# A nanobody against a Salinibacterium nucleoside deaminase

The target is a nucleoside deaminase from Salinibacterium.

Target sequence: MTAADRPSQITNAMRAALELSADAITAGEFPYGAVVIDAYGVIVGRAHDRVETDDDLTSHAEILAVQDAVRNHGRSLAGCTLVSGVEPCAMCFSAAWTAGVEHLVFGLSMSEMLQLRPDALDEISIDSVALSALTERRISVTSGVLADECRTLWAR

Starting nanobody, numbered sequentially along the chain: QVQLVESGGGLVQAGGSLRLSCAASGITSSLYRMGWYRQAPGKERELVAGIITLRDFTYYADSVKGRFTISRDNAKNTVYLQMNSLKPEDTAVYYCAASHAGRMSFKYWGQGTQVTVSS

This is the structural model for those sequences.
Amino acid sequence: MTAADRPSQITNAMRAALELSADAITAGEFPYGAVVIDAYGVIVGRAHDRVETDDDLTSHAEILAVQDAVRNHGRSLAGCTLVSGVEPCAMCFSAAWTAGVEHLVFGLSMSEMLQLRPDALDEISIDSVALSALTERRISVTSGVLADECRTLWAR
Amino acid sequence: QVQLVESGGGLVQAGGSLRLSCAASGITSSLYRMGWYRQAPGKERELVAGIITLRDFTYYADSVKGRFTISRDNAKNTVYLQMNSLKPEDTAVYYCAASHAGRMSFKYWGQGTQVTVSS
Repeated sequence: MTAADRPSQITNAMRAALELSADAITAGEFPYGAVVIDAYGVIVGRAHDRVETDDDLTSHAEILAVQDAVRNHGRSLAGCTLVSGVEPCAMCFSAAWTAGVEHLVFGLSMSEMLQLRPDALDEISIDSVALSALTERRISVTSGVLADECRTLWAR
Repeated sequence: QVQLVESGGGLVQAGGSLRLSCAASGITSSLYRMGWYRQAPGKERELVAGIITLRDFTYYADSVKGRFTISRDNAKNTVYLQMNSLKPEDTAVYYCAASHAGRMSFKYWGQGTQVTVSS
């Protein structure tokens, strides 16, 4: 596998997450979407928010995508990347970390999203970099991927 | 079941003020947040202001910052929207909304109160 393939894998995964974010809007949810990709860039888990749909405050896109990846990839998500339109909250970060996810990629930080939609505020006030620093098995954090496209969904 | 009742709407001249009230009843536990949305004919419902009740943290749409103030009376489960320096573009039906959590769309909605700002 060459280094040139990884940036395309990340961009393709983010586009898939953003399609799920658009599906969330159609379903009456906030535009949260997420995928999990393996080391080869294959999507092994995907979801959008189902908080309203399932009447379940923990049915976040990231949680559901991790659960889906566990079913399809296996119990451990070692070598996997969680890709989401918006930075995961502390709950979702912890779920991904617990499942063995090694990389976290998002478009908008939570603070950037909240500038567009302050009515979506629901967070423990700690970002993903700070959370990773508290863990022995660090999770890498990459931000800003397709941020302009993410903003378009959240500005609507 | 939680019920939200708005009051205080009406007709006002541009530059004037109105104070909206939203009384919540049927509550057995604290509401996480309450807020105000508005909808003008032919437009989508838009955020006006909100408050996170446990922290008294407030937030506003850019179009109303500096002119509108949201507040609450904890003892009465009531939120208020003080609307100053009103403009014709503030004309809309104003809806009170509430939820038990932030990530959830507002679960409870009032019937709305009309605000009309004449030029």

Every structure and outcome here was computed, with binding judged from predicted interfaces rather than measured.

## CDR2 and the middle of CDR3

T53V+R55G+M104G, spanning CDR2 and CDR3, ranked worse than the starting nanobody. Neither design docked convincingly, so contacts could not explain the difference. The starting sequence remained the template, the best design so far on which each variant was built.

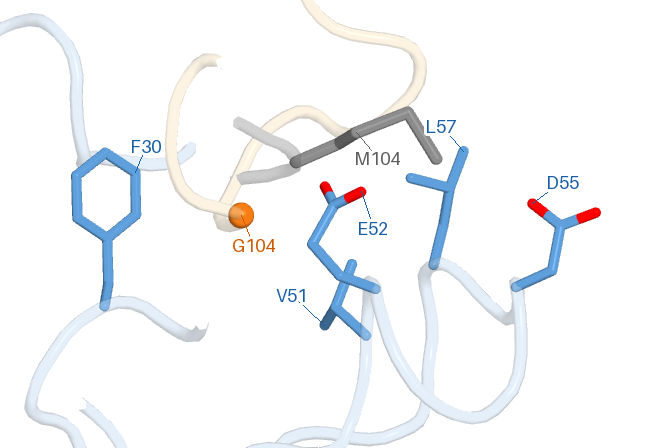
M104G near target F30, V51 and E52, with the old side chain gray, the new one orange and target residues blue. Each close-up shows one of several predicted models, with close polar atoms joined by dashes; a bond that most other predictions lack is treated as absent in the text.

F57E+M104G scored above the template and replaced it. A defined pose emerged, with binder G104 grazing target F30, V51 and E52, while E57 in CDR2 found no lasting partner. Removing the methionine may have let CDR3 approach the target, although the same edit had not been enough in the previous variant.

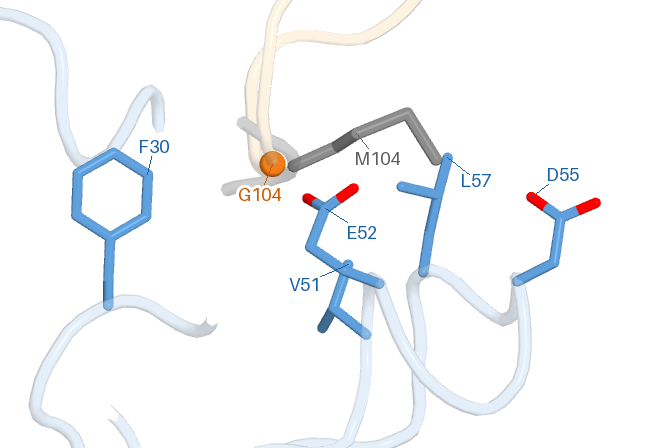
M104G beside target F30, V51, E52 and L57.

## CDR3 and its flanking loops

Y59G+R103M+S105A underperformed badly in silico, and no reliable pose remained. In the template, binder Y59 of CDR2 had rested against target P118 and D119, and S105 had hydrogen-bonded to target E52. Binder R103 had lain against target Y32 and H60, hydrogen-bonding to the histidine and forming a salt bridge with D49. Stripping out the ring, charge and hydroxyl together left their separate contributions unresolved.

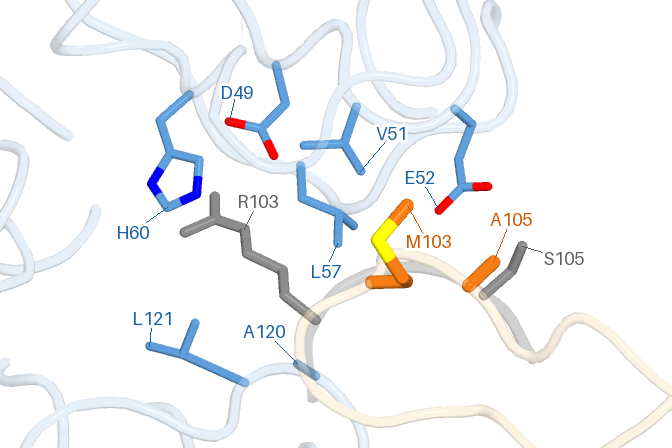
R103M and S105A, laid onto the template's pose, near target D49, E52 and H60.

Y32K+R103F was computed to be strongly unfavorable. Again the complex was poorly defined. The binder's Y32, in CDR1, had made no persistent contact, making R103F the likelier cause: phenylalanine can pack against rings but cannot form a salt bridge with target D49.

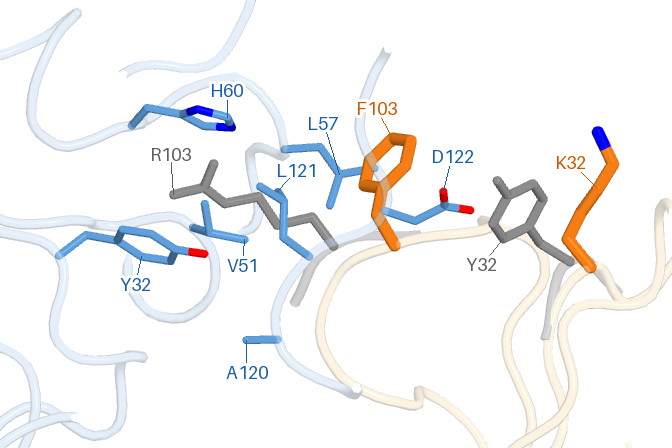
R103F and Y32K, laid onto the template's pose, near target Y32, H60 and D122.

I52Y+R103S ranked far worse, also without a dependable pose. Serine lacks the reach and charge that binder R103 had brought to target D49 and H60. Binder I52 in CDR2 had no regular partner, though a bulkier tyrosine could have disturbed that loop.

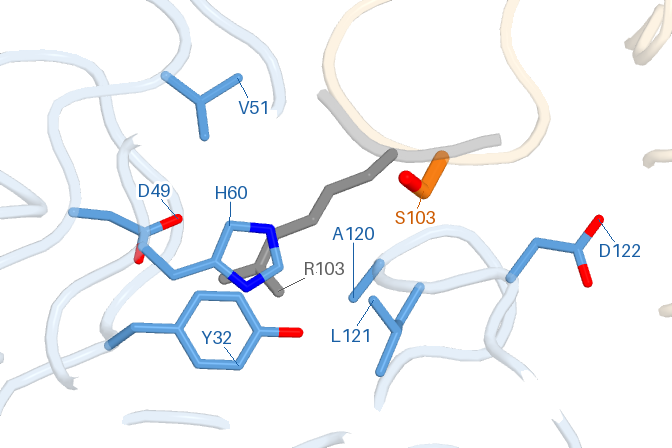
R103S, laid onto the template's pose, near target Y32, D49 and H60.

Y32K+G104N was expected to reduce affinity sharply. Here docking became uncertain even with binder R103 intact. Asparagine may have crowded target F30, V51 and E52 or disfavored a backbone turn open to glycine, but Y32K could also have been responsible.

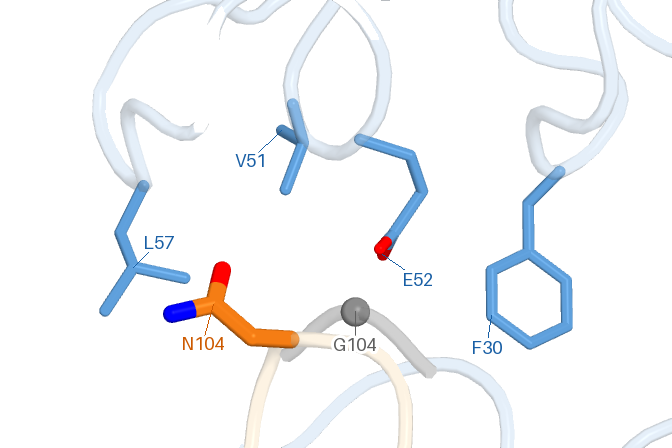
G104N, laid onto the template's pose, beside target F30, V51 and E52.

Y59M+G104W scored far below the template and had no well-defined pose. It removed the binder's aromatic ring beside target P118 and D119 and put the largest side chain where glycine had skimmed the surface. Either could have upset the fit.

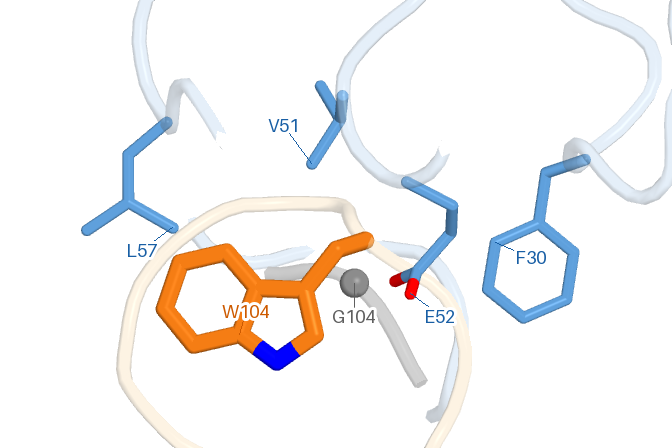
G104W beside target F30, V51, E52 and L57.

H100T+A101S+S105P, all in CDR3, outperformed the template by a wide margin in silico and was carried forward. Binder P105 traded the serine's hydrogen bonds with target E52 for packing against E29, F30 and E52. Binder S101 only brushed target V51, E52 and L57, where alanine had packed against L57, and position 100 stayed out of steady contact.

The pose also shifted, letting binder R33 in CDR1 lie against target D119 and hydrogen-bond to the backbone of P118 and L121. Proline may have stiffened CDR3 in a useful shape, but the gain belonged to the edits as a group.

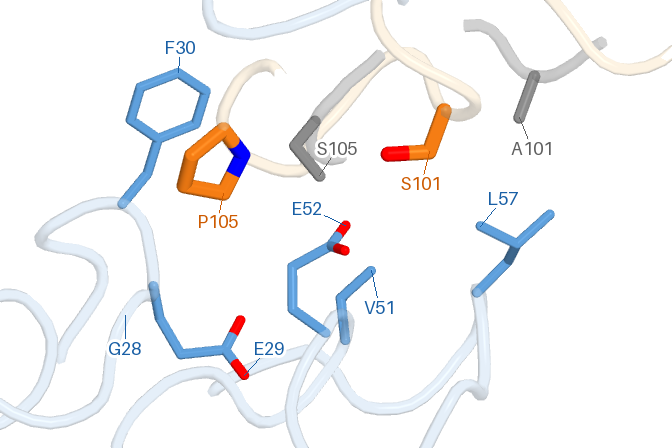
S105P and A101S near target E29, F30, E52 and L57.

G104D+P105A ranked far worse than this new template. The nanobody moved, bringing D104 against target L121, while A105 gave up the proline's packing and merely grazed target L57. Binder Y32 lost the hydrogen bond and packing it had by then acquired with target D122, and binder R33 lost its bond to P118. A carboxylate probably suited this acidic surface poorly.

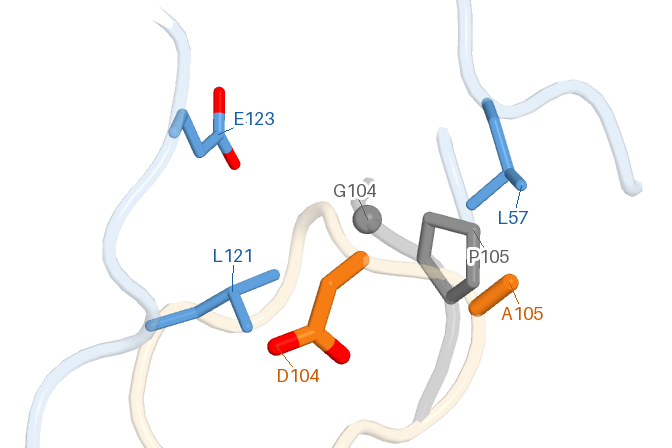
P105A and G104D, with the template laid onto the new pose, near target L57, L121 and E123.

Y59F+R103L was computed to be highly unfavorable and left no trustworthy pose. In the template, binder R103 now formed salt bridges with target D49, E123 and the helix residue E62, none of which leucine could maintain. That seemed a greater loss than the hydroxyl of Y59, whose ring was retained.

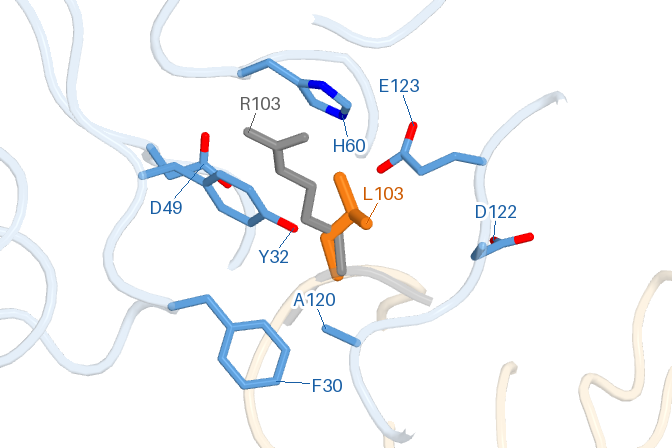
R103L among target Y32, D49, H60 and E123.

## CDR1, CDR3 and the target's P118–E123 loop

R33Y+R103D+F106S scored below the template. The nanobody adopted a different pose, with D103 out of the acidic cluster and just reaching target L57, as charge repulsion would suggest. Binder Y33 lay against target P118 and D119 without the arginine's backbone bonds, and S106 added a hydrogen bond to D119, where phenylalanine had only packed. These contacts may have limited the penalty, which was smaller than in the other R103 variants.

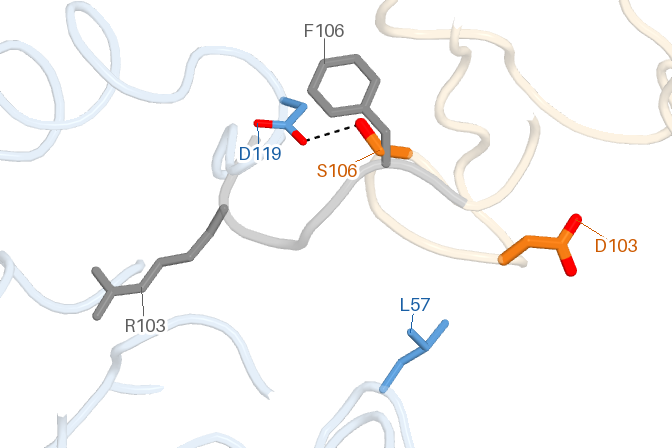
R103D and F106S, with the template laid onto the new pose, near target L57 and D119.

Y32H+R33Y underperformed heavily in silico. Binder H32 lost the tyrosine's hydrogen bond and packing with target D122 and only skimmed L57. Binder Y33 still met target D119 but made no bonds to the backbone of P118 or L121, and framework L47 lost its packing against D119. Arginine can donate hydrogen bonds to several carbonyls at once, which tyrosine cannot.

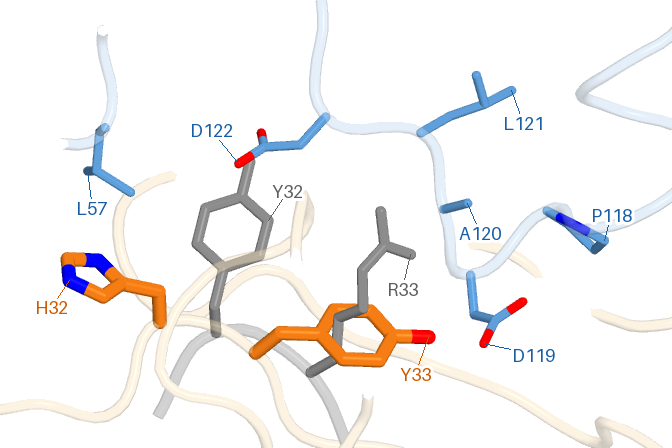
R33Y and Y32H near target P118, D119, L121 and D122.

T53V+F106P was expected to enhance affinity and became the template. Binder V53, like the threonine, stayed off the interface. P106 gave up the phenylalanine's packing against target D119 for a light touch on F30, and P105 no longer packed against target E52. However, binder R33 gained a hydrogen bond to the backbone of D119, perhaps because the smaller, rigid residue let it settle closer.

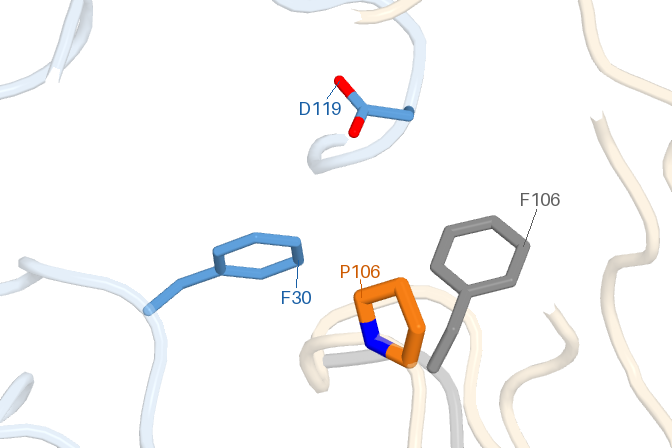
F106P near target F30 and D119.

T28I+L31I, both in CDR1, ranked better and was kept. Neither position made sustained target contact before or after. Elsewhere, binder G102 gained a backbone-to-backbone hydrogen bond with target L121, while binder K107 lost a salt bridge to target E52. Any benefit was presumably indirect, and the contacts did not reveal its mechanism.

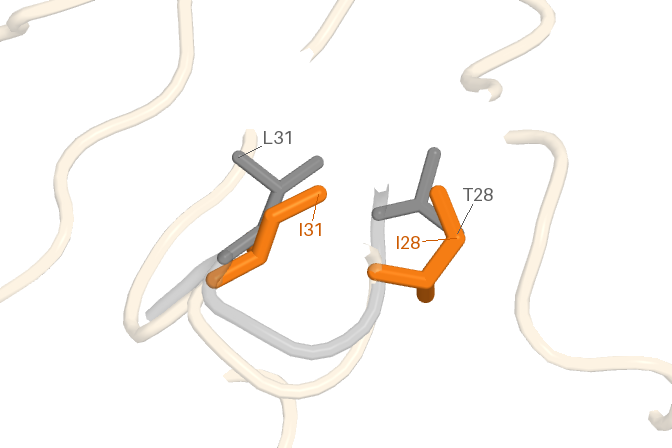
T28I and L31I, with no target residue close enough to be drawn.

G102S+G104H+P105V was computed to be strongly unfavorable. Locally it added contacts: binder H104 packed against target V51, E52 and L57, V105 against E29, F30 and E52, and both hydrogen-bonded to E52. But S102 lost the glycine's bond with target L121 and only brushed D122, R33 lost its bonds to P118 and L121, and I52 came away from D122. A bulkier CDR3 seemed to engage one side of the site at the other's expense.

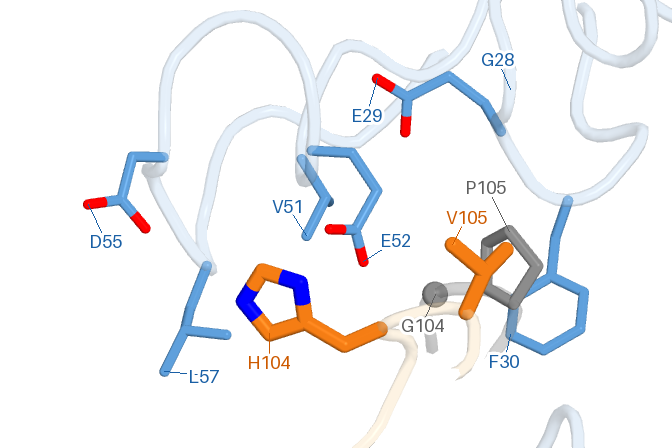
P105V and G104H near target E29, F30, V51 and E52.

R33S+S101A scored far below the template. Binder S33 made no lasting contact, forfeiting the arginine's bonds along the target backbone. Binder A101 lacked the hydrogen bond that serine had by now formed with target E52, and only grazed V51, E52 and L57. The G102 bond to target L121 and the I52 packing against D122 also disappeared, suggesting a broadly loosened interface.

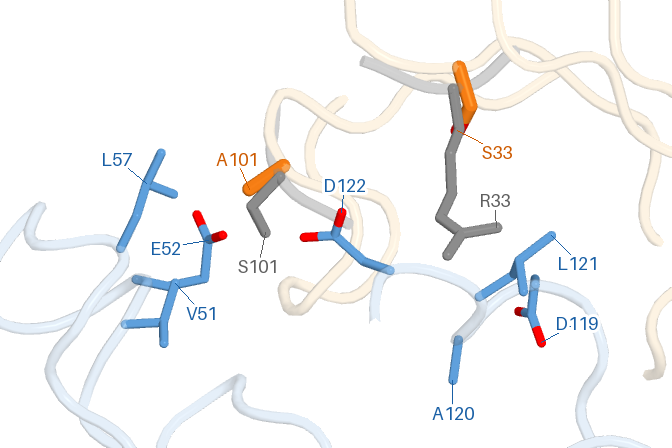
R33S and S101A near target E52, D119 and L121.

## The whole interface

The best design carried T28I+L31I+T53V+F57E+H100T+A101S+M104G+S105P+F106P. It ranked far better than the start and had a confidently predicted interface.

Final sequence: QVQLVESGGGLVQAGGSLRLSCAASGIISSIYRMGWYRQAPGKERELVAGIIVLRDETYYADSVKGRFTISRDNAKNTVYLQMNSLKPEDTAVYYCAASTSGRGPPKYWGQGTQVTVSS

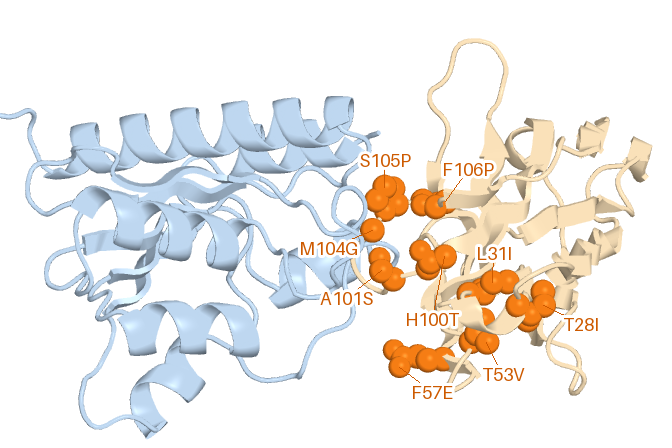
The final complex, with the target pale blue, the binder pale orange and side chains that differ from the start as orange spheres.

The predictions favor a binder that meets this acidic, loop-rich site with long, positive side chains. Binder R103 bridged target D49, E62 and E123 while lying against target Y32 and H60, and binder R33 hydrogen-bonded to the backbone of target P118, D119 and L121. Every variant replacing either arginine ranked worse, though always alongside other edits.

Around them, the models favor tyrosines and aliphatic residues along the target's P118–E123 loop. Binder Y32 and framework Y37 hydrogen-bonded to target D122 and D119, respectively. Binder L47 and Y59 covered target P118 and D119, while I52 packed against D122 and R55 formed a salt bridge with it.

In CDR3, the predictions favor small or rigid residues: S101 to bond with target E52, G102 to pair with the L121 backbone, G104 to leave room, P105 against target E29 and F30, and P106 beside it. They argue against neutral or acidic residues at binder position 103, side chains at 104, and contacts near target E52 gained at the cost of the backbone bonds to P118 and L121.